# Engineering an antibody Fv against a cyanobacterial metallo-endopeptidase

The target is an ImmA/IrrE family metallo-endopeptidase from Cyanophyceae, or possibly one domain of it.

Target sequence: MEWQAQYFASCLLMPKHILEEKRYKYDLTNWKDLYKMKDEFGVTISNLVHRLKSLNWIVHDPNSKQIYLGEAVPSRKKE

Starting Fv, numbered sequentially along each chain: VH: EVQLQQSGTVLARPGASVKMSCEASGYTFTDFDIHWVKQRPGQGLEWIGAIDPEDGDTSYIQKFKGKAKLTAVTSTTSVYMELSSLTNEDSAVYYCTLGLEFGLLGYWGQGTLVTVSA VL: EIVLTQSPVTLSVTPGDSVSLSCRASRDIDKMLHWFQQTSHESPRLLIKYASTLESGIPSRFSGSGSGTDFTLSINSVETEDFGMYFCQQSDSYLVTFGGGTKLEIK

Folding the sequences together gives this model.
Amino acid sequence: MEWQAQYFASCLLMPKHILEEKRYKYDLTNWKDLYKMKDEFGVTISNLVHRLKSLNWIVHDPNSKQIYLGEAVPSRKKE
Amino acid sequence: EVQLQQSGTVLARPGASVKMSCEASGYTFTDFDIHWVKQRPGQGLEWIGAIDPEDGDTSYIQKFKGKAKLTAVTSTTSVYMELSSLTNEDSAVYYCTLGLEFGLLGYWGQGTLVTVSA
Amino acid sequence: EIVLTQSPVTLSVTPGDSVSLSCRASRDIDKMLHWFQQTSHESPRLLIKYASTLESGIPSRFSGSGSGTDFTLSINSVETEDFGMYFCQQSDSYLVTFGGGTKLEIK
């Protein structure tokens, strides 16, 4: 129940279509860019990372700083 | 076992530069950033900056831009911090520390004491 | 910059007392708050990560609570080795900041 409420809140705070519109601004494999991105949405770094992982836009093992693009990540094109 | 081994105490004159080292072991060197923290005697902790050991990318708090320079050497799994134009305000213990997920500073070196005196 | 305000600055207690230390963040940082102990002549030691998770090897008399802006480190029945400095660290900004510290000293 709690995770379902957190997931729903994450979708409201970071709607997929808004994330897609802003995709071109950020290198999602770069922590500095992820911190800028989370500030634009007014969420915490943990909120953003979990959202991007749930969308399969990134893959990230907590035992390493390395971030890889996931299979569902949109291309970096201008809007 | 993760370890960060720091170089020994430095005695320096005002205006000089010092370069100290932090040798990492017990983990894959490129998996985590190395951060540096300053602590003057009897005072709190002050973050200086961080280096990504894979590509050498650095970040500094504004106060330390131009004062501190971080470099990394993958072959010896070591990071170096150079402090330039030393003043009495630079007398402190300097720690290297390992930045874990979401920037948690989870492992700390033993510290390097820098003393600046005429 | 995220400012962390620790209180009290100094806390004088007798071994066996239970205490709470406060850390307040200038904005919501969720659970991105970590607690460290520093005894004299030693580097900081991680006690609590992500607000409430006890680090491996840390005695269970230490616990952390809070989320958002208000965080508490609790020590149930202070022991003589617990005296020293306690710092909080936030990691919801790429630029790390620390609280000013709370000194836990023997009464």

Every complex described here is a computed model, and every binding outcome is a prediction, not a measurement.

1. With heavy-chain D57G in CDR-H2 and F102V and G103Y in CDR-H3, predicted affinity falls. Glycine gives up a salt bridge to target K32, and neighboring hydrogen bonds to that lysine disappear. Heavy-chain F102 lies against target W31, I45, S46 and V49, whereas valine reaches only W31. The new tyrosine meets target Y35, apparently without offsetting these losses.

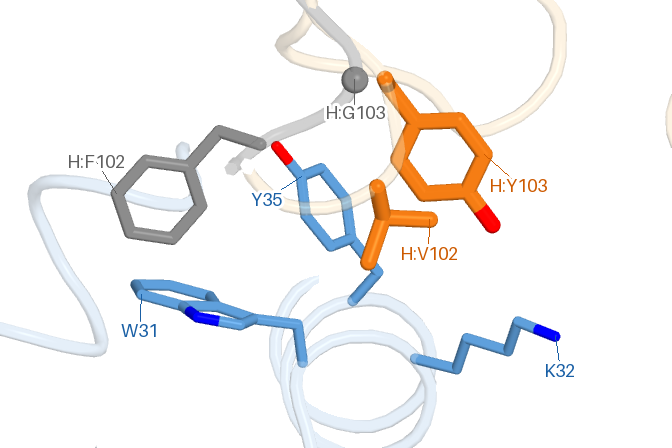
Heavy-chain F102V and G103Y near target W31, K32 and Y35, with the old binder laid onto the new pose, old side chains gray, new ones orange and target residues blue. Dashes in these pictures mark polar contacts in a single prediction; the text counts only contacts that most of the models share.

2. Light-chain I29P, in CDR-L1, is computed to be highly unfavorable. The isoleucine only grazes target T44, and the variant cannot be placed reliably, so contacts do not explain the loss. Proline restricts the backbone and may distort the loop.

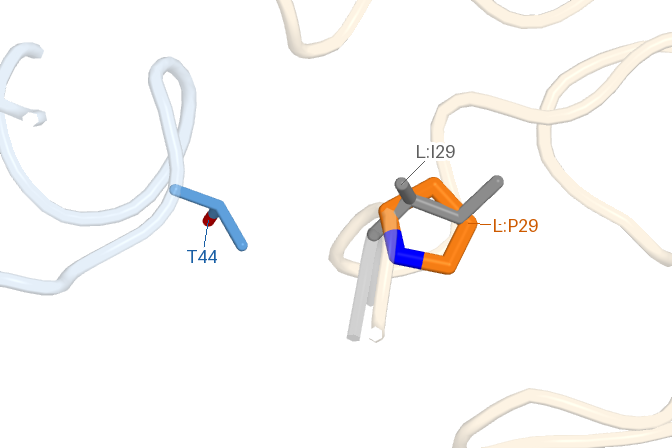
Light-chain I29P near target T44, with the variant laid onto the earlier pose.

3. Heavy-chain F102W weakens the modelled interaction. Tryptophan keeps target I45, S46 and V49 but loses W31, while light-chain M32 parts from target S46. Although contacts with target H60 and K65 appear elsewhere, the larger ring seems to fit this mostly nonpolar patch less well.

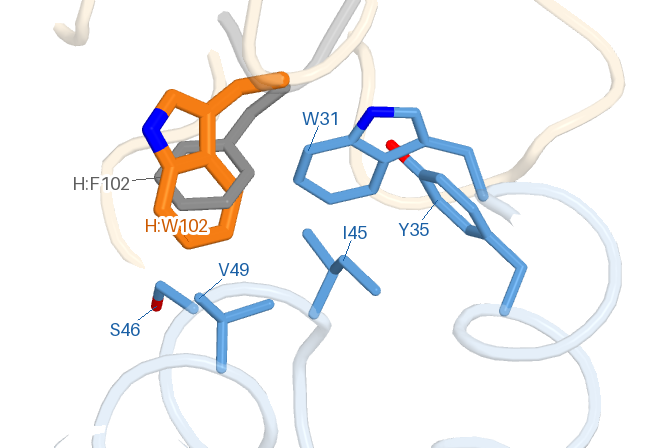
Heavy-chain F102W among target W31, Y35, I45, S46 and V49.

4. Combining heavy-chain D52Y with light-chain R27K and Y94Q is predicted to destabilize the complex. In CDR-H2, tyrosine replaces a salt bridge to target K65 with glancing contact. In CDR-L1, lysine still leaves a positive charge near target K38. In CDR-L3, glutamine retains target K32 and Y35 but loses W31. Either the lost charge pair or the lost aromatic packing could be responsible.

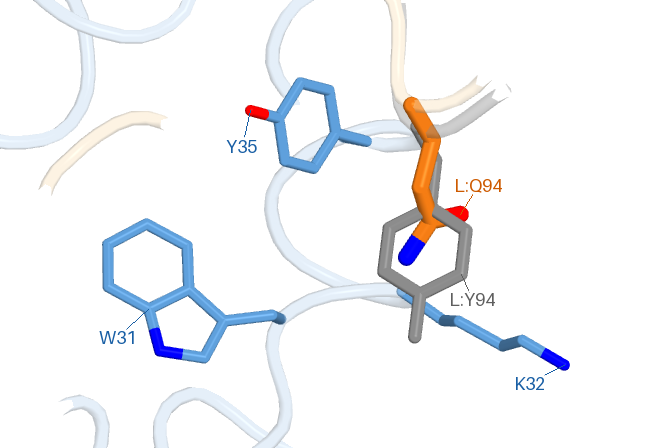
Light-chain Y94Q beside target W31, K32 and Y35.

5. Light-chain D92E, in CDR-L3, raises predicted affinity. Glutamate preserves the salt bridge to target K38, the packing against T44 and the hydrogen bonds to K38 and the I45 backbone. Being one methylene longer, it also rests against I45, which plausibly explains the gain even though light-chain M32 loses target S46. This variant becomes the best design so far.

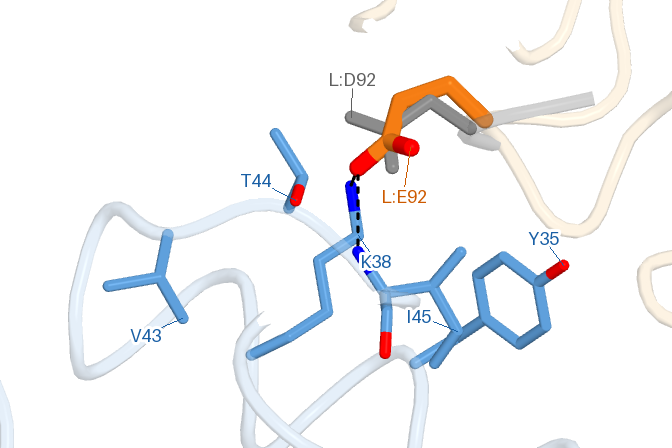
Light-chain D92E with target Y35, K38, V43, T44 and I45.

6. When heavy-chain F32Y in CDR-H1 and light-chain Y94E are added, the modelled interaction gets much weaker. The heavy-chain ring shifts from target N63 and S64 to S64 and K65, and the surrounding polar contacts rearrange. Glutamate, like glutamine before it, loses the contact between light-chain Y94 and target W31. The effects of the two swaps cannot be separated.

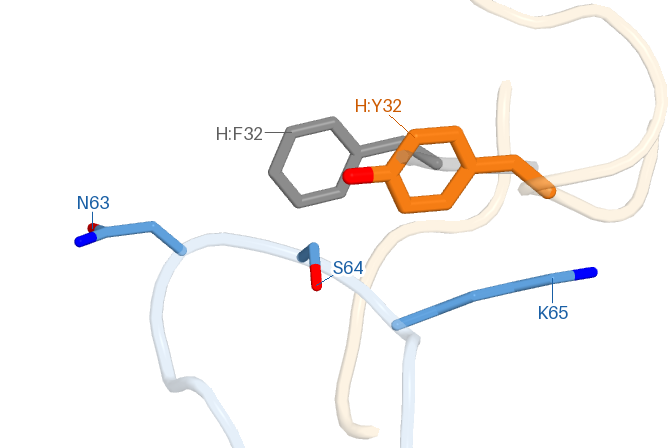
Heavy-chain F32Y beside target N63, S64 and K65.

7. Heavy-chain D33E in CDR-H1, paired with F102I, lowers predicted affinity sharply. Glutamate only brushes target K65, against which aspartate packs. Isoleucine keeps target W31 and I45 but misses S46 and V49, and light-chain Y94 also loses W31. Poorer coverage of the nonpolar patch is a likely contributor.

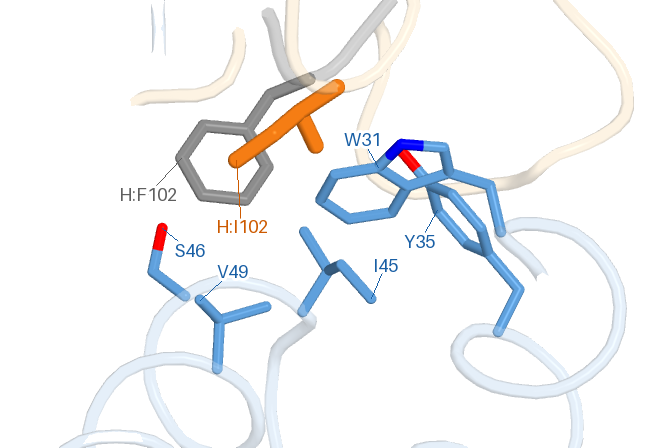
Heavy-chain F102I among target W31, Y35, I45, S46 and V49.

8. The heavy-chain CDR-H3 swaps E101N and G103Q are computed to be favorable. Glutamate hydrogen-bonds to target H60 and touches P62. Asparagine, whose amide can both donate and accept hydrogen bonds, bonds to target W31, H60 and the backbone of D61, P62 and S64. Glutamine adds packing against target Y35 where glycine has no lasting contact. Either gain may outweigh the hydrogen bonds lost by heavy-chain D31 and E54, and both swaps are carried forward.

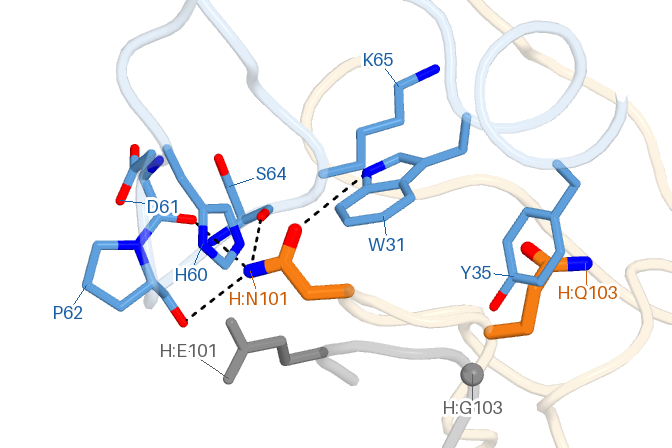
Heavy-chain E101N and G103Q with target W31, Y35, H60, D61, P62 and S64.

9. Heavy-chain D31N, S59T and N101G together are predicted to stabilize the complex. The first, in CDR-H1, preserves contacts with target S64 and K65, and the second, in CDR-H2, keeps a hydrogen bond to target K32. Glycine reduces the asparagine network to a backbone hydrogen bond with target S64, so the contacts do not explain the improvement. Its flexibility might ease the loop into place, but no swap is isolated. All three join the best design so far.

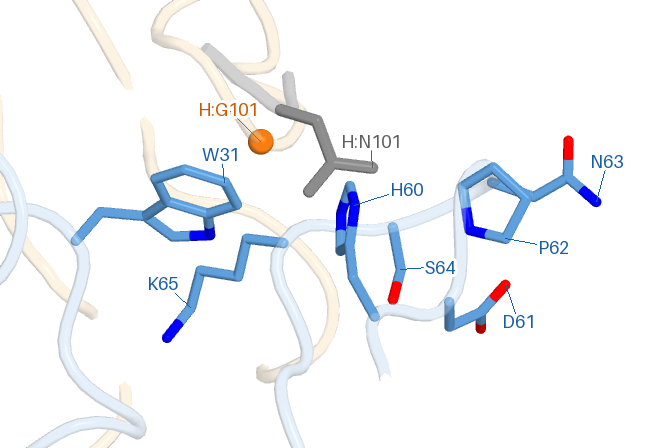
Heavy-chain N101G near target W31 and the stretch from H60 to K65.

10. With heavy-chain F32I, predicted affinity falls. Phenylalanine rests on target S64, whereas isoleucine contacts K65. Heavy-chain N31 shifts from target S64 to Q66, heavy-chain T30 loses its hydrogen bond to Q66, and heavy-chain L100 leaves target N63. The ring may help align its neighbors with this target loop.

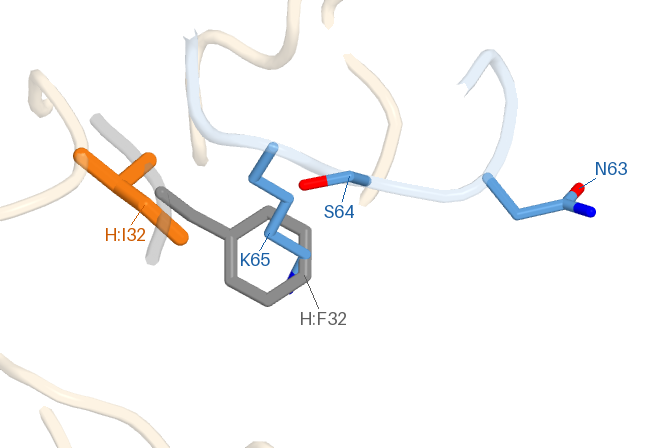
Heavy-chain F32I beside target N63, S64 and K65.

11. Heavy-chain F102I, now made alone, greatly weakens the modelled interaction. In the best design so far, phenylalanine spans target W31, I45, V49 and H60. Isoleucine retains only W31 and the backbone hydrogen bond to target Y35, and contacts with target N63, K65 and Q66 are lost elsewhere. Hydrophobicity alone seems insufficient without the reach and flat shape of a ring.

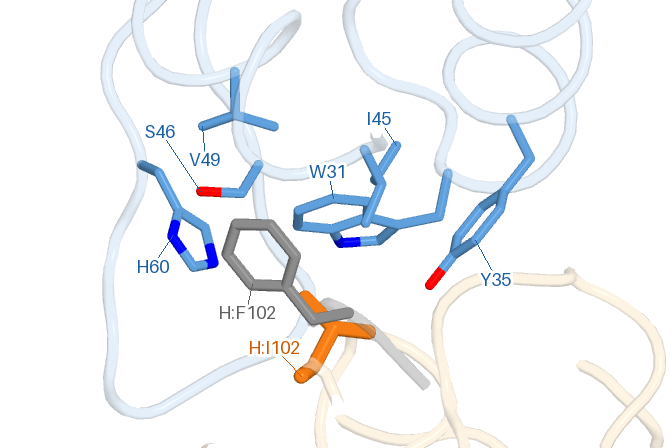
Heavy-chain F102I among target W31, Y35, I45, V49 and H60.

12. Heavy-chain D33N leaves predicted affinity essentially unchanged and is not kept. Asparagine still lies against target K65 but cannot form the salt bridge. That charge appears dispensable, perhaps because heavy-chain D52 pairs with the same lysine.

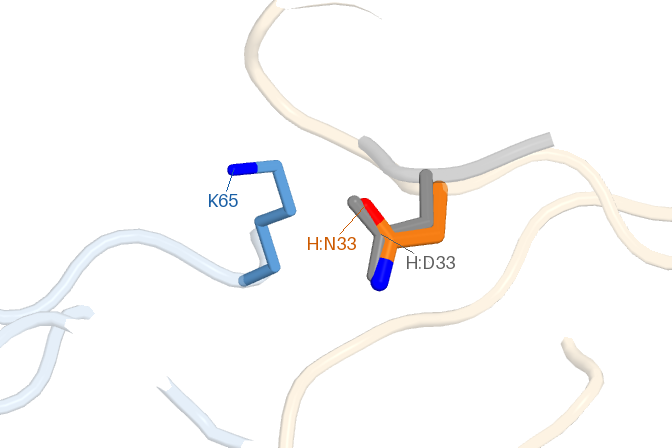
Heavy-chain D33N beside target K65.

13. Heavy-chain G101R with light-chain Y94L is computed to be strongly unfavorable. Arginine reaches target H60 and P62 but gives up glycine's backbone hydrogen bond to S64, and other contacts along that target loop disappear. Leucine keeps target K32 and Y35 but loses W31. The bulky cation, the missing aromatic ring or both may account for the result.

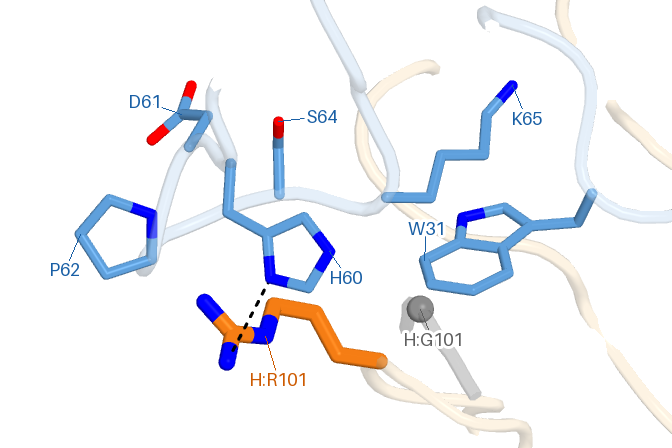
Heavy-chain G101R with target W31, H60, D61, P62, S64 and K65.

14. After heavy-chain F102Y, the modelled interaction is about as strong as before. Tyrosine reproduces the packing against target W31, I45, V49 and H60 and the backbone hydrogen bond to Y35. The shared six-membered ring seems to be what matters, with the hydroxyl merely tolerated. Phenylalanine stays.

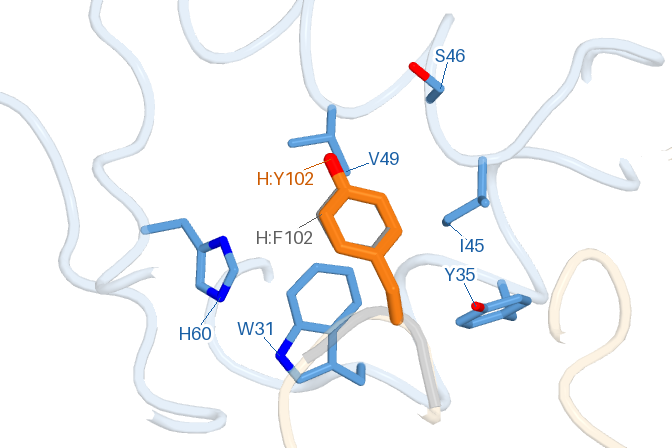
Heavy-chain F102Y among target W31, Y35, I45, V49 and H60.

15. Heavy-chain D52A and G101A, together with light-chain E92V, are predicted to destabilize the complex severely. No trustworthy pose emerges, so the new contacts are unknown. The swaps remove acids that pair with target K65 and K38 and add a methyl group where the backbone bonds to target S64. Any of these could contribute.

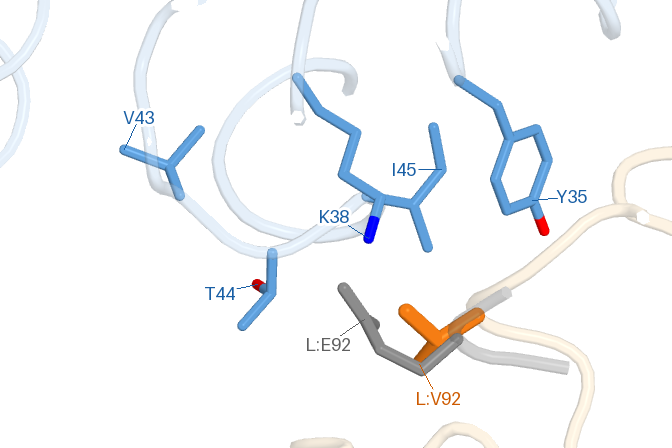
Light-chain E92V near target Y35, K38, T44 and I45, with the variant laid onto the earlier pose.

16. With heavy-chain D33T and F102K, predicted affinity falls steeply, and the variant's position on the target is uncertain. Threonine cannot form the salt bridge to target K65, although losing it is tolerated in variant 12. Lysine puts a flexible, charged chain in place of the ring that covers target W31, I45, V49 and H60. That is the likelier cause, but it is not tested alone.

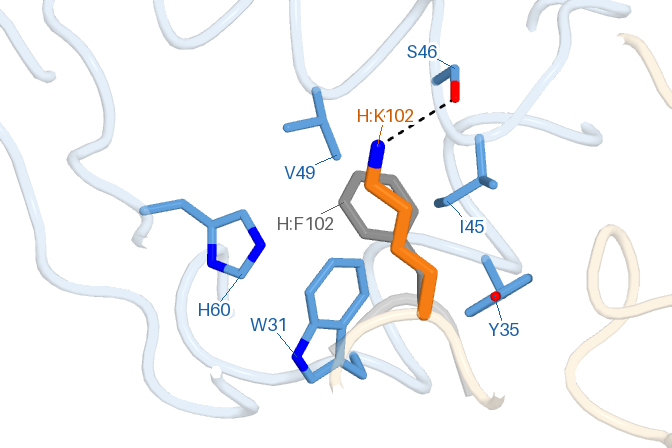
Heavy-chain F102K near target W31, I45, V49 and H60, with Y35 and S46 also drawn.

The best design overall is variant 9, which carries heavy-chain D31N, S59T, E101G and G103Q and light-chain D92E. Its interface is modelled with confidence, and its predicted affinity is far above that of the starting Fv.

Final Fv: VH: EVQLQQSGTVLARPGASVKMSCEASGYTFTNFDIHWVKQRPGQGLEWIGAIDPEDGDTTYIQKFKGKAKLTAVTSTTSVYMELSSLTNEDSAVYYCTLGLGFQLLGYWGQGTLVTVSA VL: EIVLTQSPVTLSVTPGDSVSLSCRASRDIDKMLHWFQQTSHESPRLLIKYASTLESGIPSRFSGSGSGTDFTLSINSVETEDFGMYFCQQSESYLVTFGGGTKLEIK

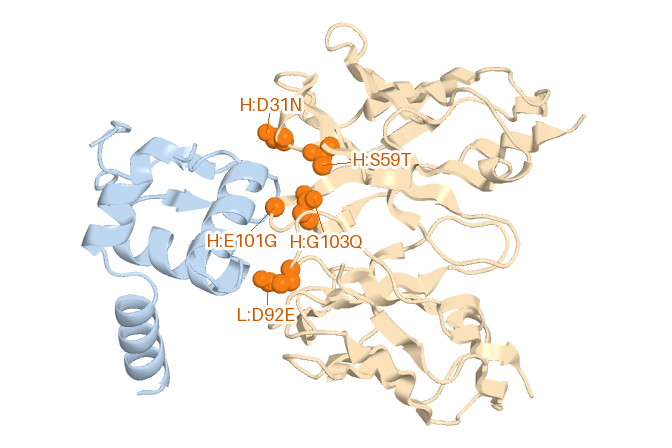
The whole final complex, with the target pale blue, the binder pale orange and the side chains that differ from the start as orange spheres.

The predictions most clearly favor a six-membered aromatic ring, phenylalanine or tyrosine, at heavy-chain 102, covering target W31, I45, V49 and H60. They also appear to favor tyrosine at light-chain 94, against target W31, K32 and Y35. Every replacement tried there loses W31, though each comes with other swaps. At light-chain 92, glutamate is preferred to aspartate for engaging target K38, T44 and I45.

Along the target loop from N63 to Q66, the models favor phenylalanine at heavy-chain 32. Evidence from combined swaps also supports glycine or asparagine at heavy-chain 101, facing that loop, and glutamine at heavy-chain 103, against target Y35. Aspartates at heavy-chain 52 and 57 pair with target K65 and K32 and seem worth retaining, while heavy-chain 33 accepts a neutral amide.

The predictions argue against isoleucine or tryptophan at heavy-chain 102, isoleucine at heavy-chain 32 and proline at light-chain 29. With less certainty, they also discourage valine or lysine at heavy-chain 102, arginine at heavy-chain 101, and nonpolar replacements for the acids at heavy-chain 52 and light-chain 92.